The starting design was a nanobody of 112 residues, modelled against the UPF0102 protein KC950_01760 from a Candidatus Saccharibacteria bacterium. All structures here, and all effects on binding, were predicted by computation rather than measured.

Target sequence: MISQSGKVAEQKAAEYLQEQGYKIVATNWRIRVCEIDIVAQKDGCVYFVEVKYRKSQAWGSGLEYITKSKIKQMNFAAEVWMGQNNWNSDCSLAAIEIEDEDYKITSFLTDL

Starting design: EVQLVESGGGLVQAGGSLRLSCVASGITIADDVLAWYRQPPGNERDWVATILDEDTFYADSVKGRFTVSRDNAKNTLYLQMNSLEPEDTATYYCWDLDRGIWGQGTLVTVSS

Predicted starting complex, target first:
Amino acid sequence: MISQSGKVAEQKAAEYLQEQGYKIVATNWRIRVCEIDIVAQKDGCVYFVEVKYRKSQAWGSGLEYITKSKIKQMNFAAEVWMGQNNWNSDCSLAAIEIEDEDYKITSFLTDL
Amino acid sequence: EVQLVESGGGLVQAGGSLRLSCVASGITIADDVLAWYRQPPGNERDWVATILDEDTFYADSVKGRFTVSRDNAKNTLYLQMNSLEPEDTATYYCWDLDRGIWGQGTLVTVSS
């Protein structure tokens, strides 16, 4: 279950992606052992997006803390999604960092 | 030399069973995201199943009939195929996502 602030952050991330020309394909896409926060498409590429929310910057960038274990889980979930959807084109793991009580987008990285 | 080598393919009657093996050499596959794909004659490659650790996912067309597993001591990925149908006729490939490598394939022909 996602916290209220986590739900808002994911909403803001999806809105940001739409403003940048991405098509939102799924949100909170879940298999038994892993969840992808946002699945989005742009220019023939599918993006599997992790959304990180931080109320404060005291701990540095949230994207610095995406672990190798999380990356492996994202790759596993991405493989399952691509298989289930017959996706044979390009894909990318991505992350969006959102900070502060105003939910500012502070980072968007692709090709993790 | 790093490679994946599939074996166990052959001719089988509809309703029959086969077990495919994919033996890895030059790498250890125990912690990798692994998958089976198949390419029916004259068609594009289709996803069959994906495994990470003990977690498995299957294409709808093979659920309940196929089981993916691995034996880390033998560095081998397996695909147990039961209740085979003529539509399962294809060359079967193993895929190691972490390494980005494919096996050479093993042909399965299911006769009516």

Numbering runs sequentially along each chain, not by an antibody scheme. The binder sat on a helical face of the target running from K72 to Q84. Its V33 (CDR1) and T50, L52, D55 and F57 (CDR2) gathered around target F76, with D55 also forming a salt bridge to target R32. Binder D31 made a backbone hydrogen bond to target K72, and D98 (CDR3) paired with that lysine's charge. L97 lay against target N75 and E79. From the framework, Y37 hydrogen-bonded to E79, and W47 covered target V80, G83 and Q84.

The takeaway for binder V33->I was that predicted binding improved. The valine had rested only on target F76, while isoleucine also reached K72 and N75. Its extra carbon probably filled a little more space along the helix. This became the working design.

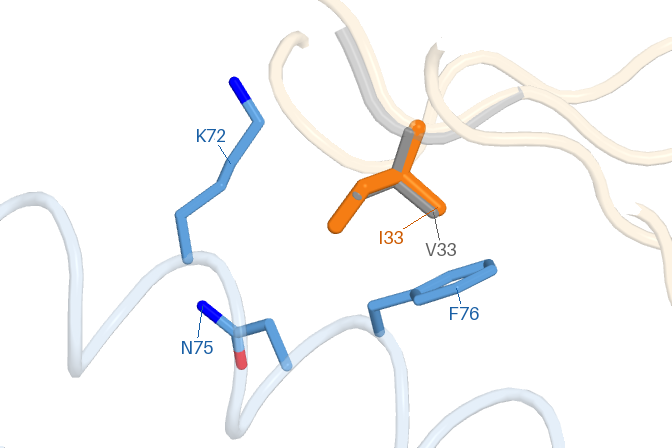
Binder V33->I beside target K72, N75 and F76, with the old side chain gray, the new one orange and target residues blue. In every panel, a dashed line is a polar contact in that particular model; the text counts only contacts that most of the models share.

When L97->S was introduced in CDR3, the modelled complex was tighter. Leucine had pressed against target N75 and E79, whereas serine hydrogen-bonded to E79. Binder W95 also gained a hydrogen bond to E79, I33 settled against it, and T50 reached target V80. A small hydroxyl group seemed to suit the carboxylate better than a bulky hydrocarbon. The edit was kept.

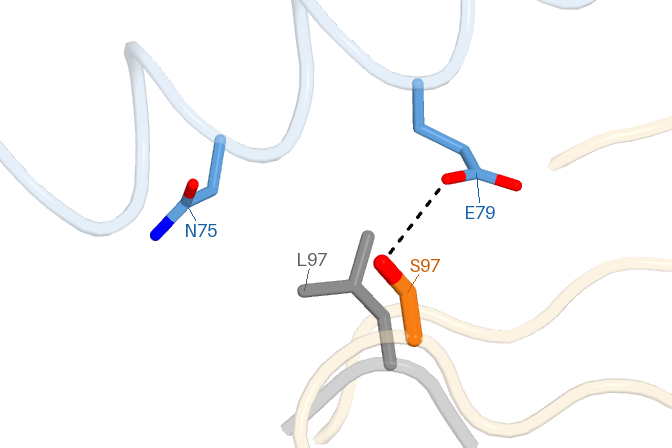
Binder L97->S with target N75 and E79.

A note on L52->P: predicted binding went down sharply. The leucine had lain across target K72 and F76, and the variant could not be placed on the target with confidence. Proline may have both removed that cover and strained CDR2. L52 stayed.

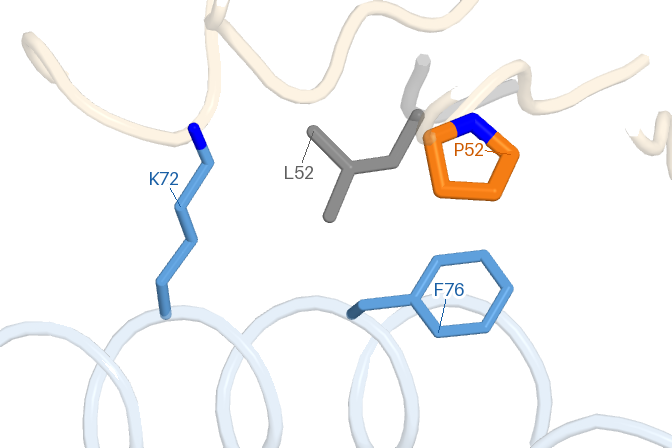
Binder L52->P with target K72 and F76.

Owing to I51->E, the predicted complex weakened greatly, and no reliable pose emerged. This CDR2 isoleucine had only grazed target F76, so lost contact explained little. It may support the binder's own core, where a charge would be costly. The edit was dropped.

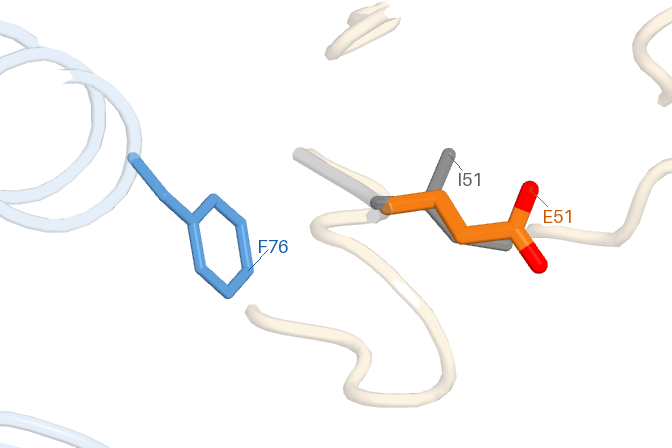
Binder I51->E near target F76, with the variant laid onto the earlier design's pose.

The variant combining A35->H, T50->K and D55->M was predicted to be far less able to bind, and its placement was uncertain. Binder A35 had just brushed target E79, T50 had fitted against F76, E79 and V80, and D55 had touched target V33 and F76. Larger residues at 35 and 50 may have crowded the interface, but no single edit could be blamed. None was kept.

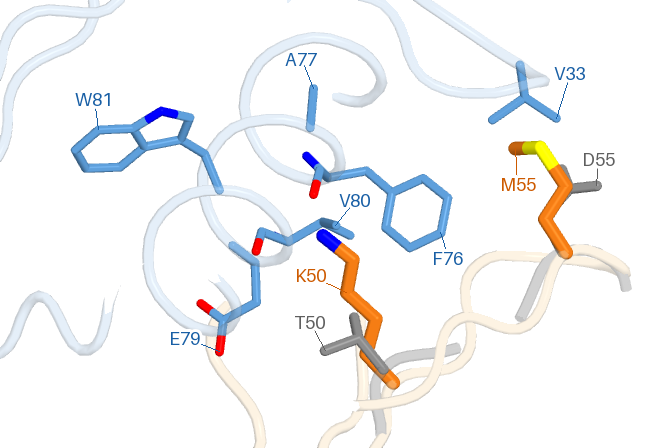
Binder T50->K and D55->M laid onto the earlier design's pose, with target V33, F76, A77, E79, V80 and W81.

For F57->Y, S97->I and D98->N together, the takeaway was that predicted binding deteriorated. Tyrosine added a hydrogen bond to the backbone of target R32 but lost touch with target V33. I97 could only lean on E79, and N98 gave up the salt bridge to K72. Binder W95 lost its bond to E79, and I33 slipped from K72 and E79. Leaving the target's charges with fewer partners was a plausible cause, and the set was discarded.

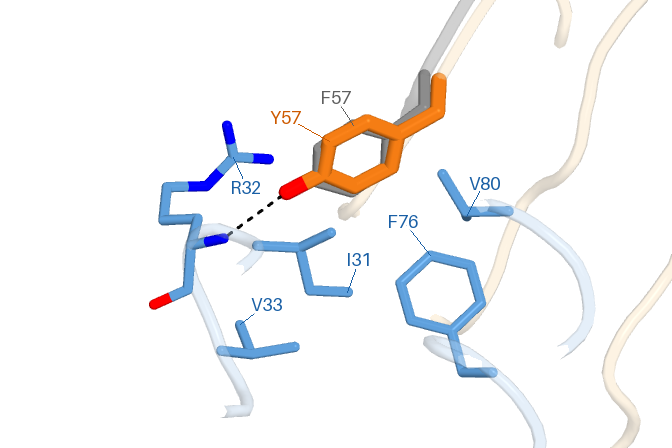
Binder F57->Y with target I31, R32, V33, F76 and V80.

With D31->N, T56->I and F57->A introduced, the modelled complex was tighter. Binder N31 kept the backbone hydrogen bond to target K72, and position 56 traded a faint touch on target R32 for one on target V33. Phenylalanine had spanned target I31, V33, F76 and V80, while alanine met only V80, which binder W47 now packed against too. The contacts did not clearly explain the gain, though the ring was evidently dispensable here. All three edits entered the working design.

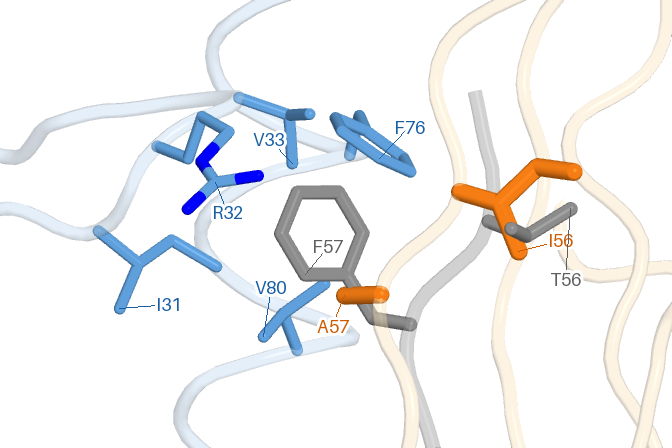
Binder F57->A and T56->I with target I31, R32, V33, F76 and V80.

A note on I56->A: predicted binding stayed put. Isoleucine had skimmed target V33, and alanine skimmed V33 and F76. This suggested that the isoleucine side chain had contributed little to the preceding gain. The working design was unchanged.

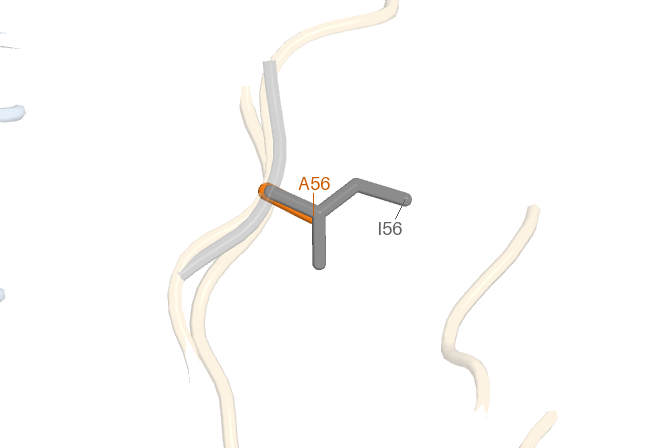
Binder I56->A, with no target residue close enough to be drawn.

With I56->A, A57->V and G100->K, the predicted complex stayed about as strong as before. Binder V57 added target I31 to its contact with V80, A56 only grazed target R32, and position 100 in CDR3 had no lasting contact as either residue. The extra hydrophobic contact brought no evident benefit, and the edits were not adopted.

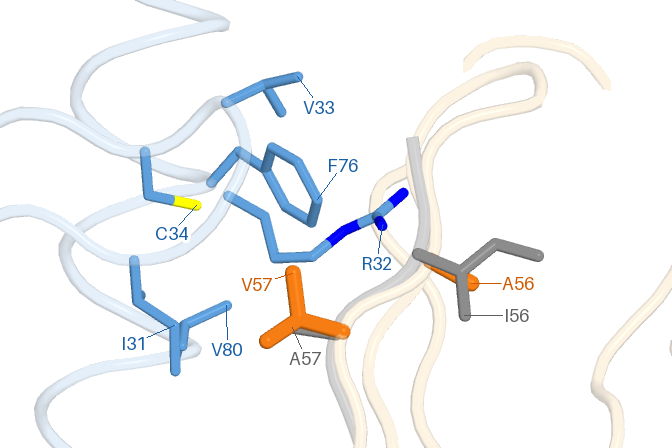
Binder A57->V and I56->A with target I31, R32, V33, C34, F76 and V80.

The variant carrying D32->N, I33->D and S97->N was expected to be much less able to bind. Binder position 32 remained at the fringe of target K72. D33 kept only F76 among the isoleucine's partners and put a negative charge near E79. N97 touched E79 without serine's hydrogen bond, and binder T50 lost target V80. Charge repulsion probably contributed, though it was not tested alone. The set was dropped.

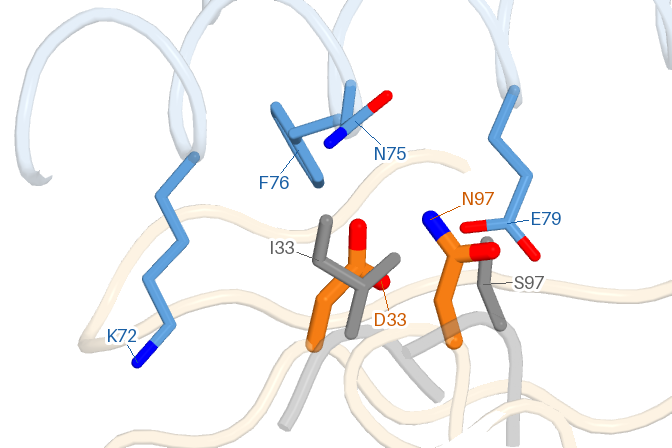
Binder I33->D and S97->N with target K72, N75, F76 and E79.

The takeaway for T50->M was a decline in predicted binding. Methionine met the same target residues as threonine: F76, E79 and V80. However, binder Y37 and W95 lost their hydrogen bonds to E79, and I33 lost contact with it. The longer side chain appeared to disturb the arrangement around the glutamate, so T50 stayed.

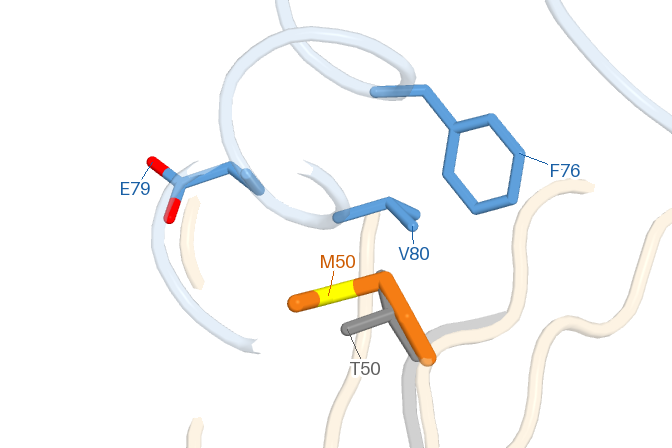
Binder T50->M with target F76, E79 and V80.

When I51->M was introduced, the modelled complex was essentially no different. Both residues only grazed target F76. Together with the glutamate result, this suggested a position that needed hydrophobic character more than an exact shape. I51 was retained.

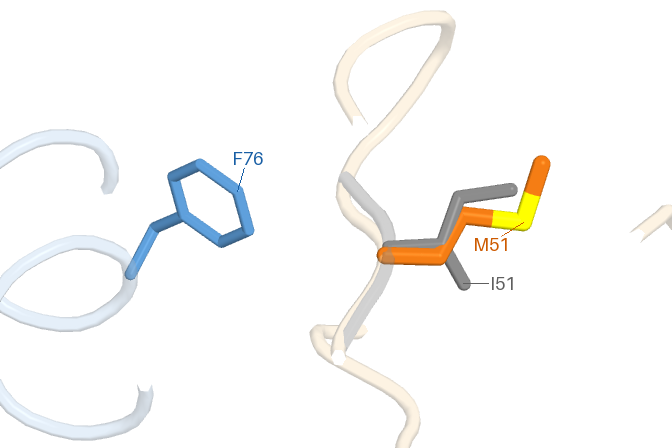
Binder I51->M near target F76.

A note on I33->P, L52->F and I56->L: predicted binding fell steeply. Binder P33 held target K72 and F76 but lost N75 and E79, F52 added Q73, and L56 still skimmed target V33. Binder D32 gained a salt bridge to K72, Y37 packed on E79, and E44 hydrogen-bonded to target N88, while W47 lost Q84 and T50 lost V80. The new contacts apparently could not offset a disturbed fit along the helix. None of the edits was kept.

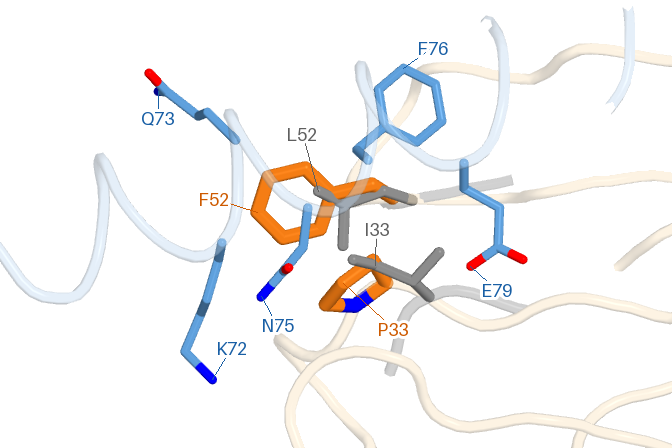
Binder I33->P and L52->F with target K72, Q73, N75, F76 and E79.

After D55->F, the predicted complex remained about as it was. Both side chains lay against target V33 and F76, and the aspartate's starting salt bridge to target R32 was already absent from the working design. This edge of CDR2 seemed indifferent to the choice between a charge and a ring. D55 stayed.

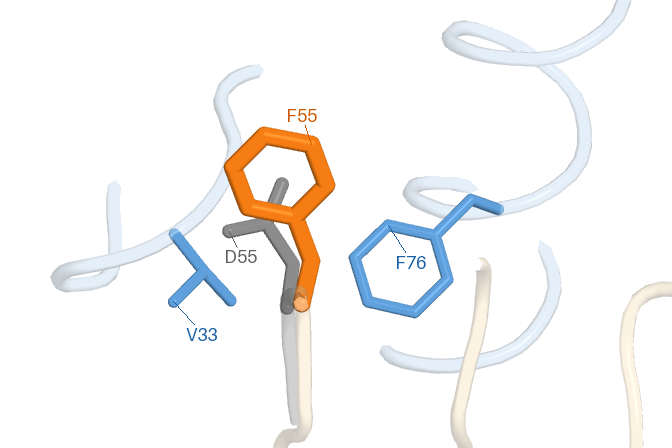
Binder D55->F with target V33 and F76.

The D32->F variant was predicted to leave the binder about as able to bind. Either residue made only marginal contact with target K72, and binder S97 gained some packing on E79. This CDR1 position was probably too peripheral to matter much, and the edit was not adopted.

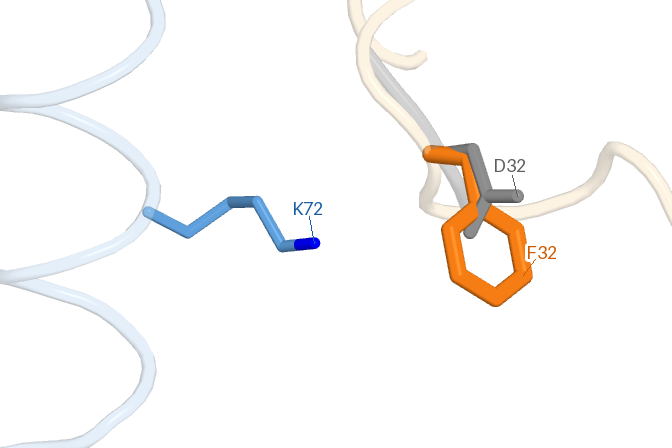
Binder D32->F near target K72.

The takeaway for binder I33->V, a return to the starting residue, was that predicted binding held steady. Valine lost target K72 but kept N75, F76 and E79. Meanwhile binder D32 formed a salt bridge to K72, and S97 and D98 hydrogen-bonded to N75. These bonds may have compensated, so isoleucine's earlier advantage seemed to depend on its surroundings. I33 was retained.

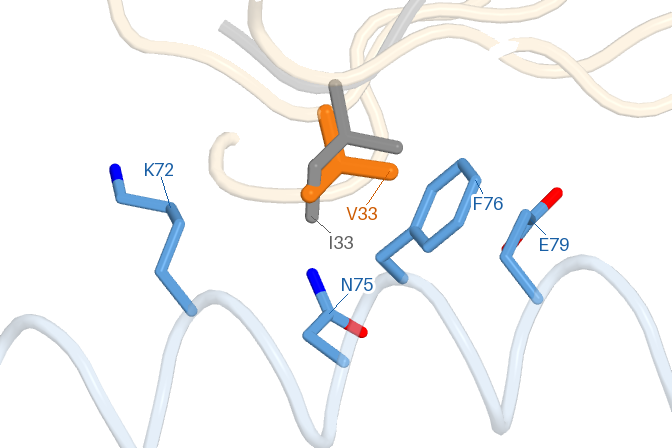
Binder I33->V with target K72, N75, F76 and E79.

When I33->Y, T50->V and D98->P were introduced, the modelled complex was far weaker. Binder Y33 touched only target N75, V50 lost V80, and P98 gave up the salt bridge to K72. Binder L52 gained target Q73, while W47 lost Q84. Poorer cover of F76 and the lost charge pair were both plausible causes, and the set was discarded.

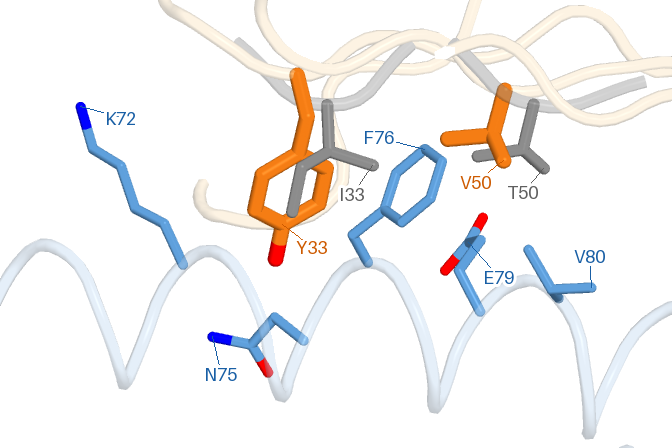
Binder I33->Y and T50->V with target K72, N75, F76, E79 and V80.

The best design overall was therefore the one carrying D31->N, V33->I, T56->I, F57->A and L97->S. It was predicted to bind far better than the start, with a confidently modelled interface.

Final design: EVQLVESGGGLVQAGGSLRLSCVASGITIANDILAWYRQPPGNERDWVATILDEDIAYADSVKGRFTVSRDNAKNTLYLQMNSLEPEDTATYYCWDSDRGIWGQGTLVTVSS

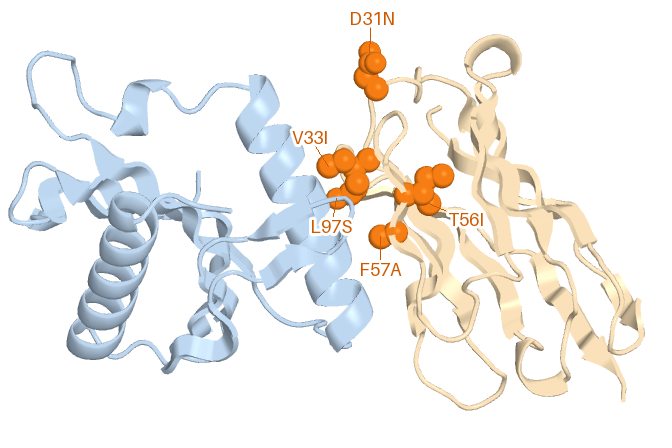
The whole final complex, with the target pale blue, the binder pale orange and side chains that differ from the start as orange spheres.

For this target, the predictions favored a close hydrophobic fit around F76, with polar partners for the charges on either side. At the binder's centre, that meant isoleucine or, in the final context, valine at 33, leucine at 52 and a compact threonine at 50. Target E79 was best served by hydrogen bonds from binder Y37, W95 and a small serine at 97. Target K72 paired with binder D98 and the backbone at 31, while binder W47 covered target V80, G83 and Q84. Binder position 51 accepted either hydrophobic residue tried, positions 32, 55 and 56 tolerated quite different side chains, and alanine sufficed at 57.

The predictions disfavored proline at binder position 52, glutamate at 51 and the longer methionine at 50. Less certainly, because these came only in combinations, they argued against aspartate, proline or tyrosine at 33, and against giving up S97 or D98. Added contacts alone did not ensure better predicted binding, and variants that broke the hydrogen bonds to target E79 fared worse.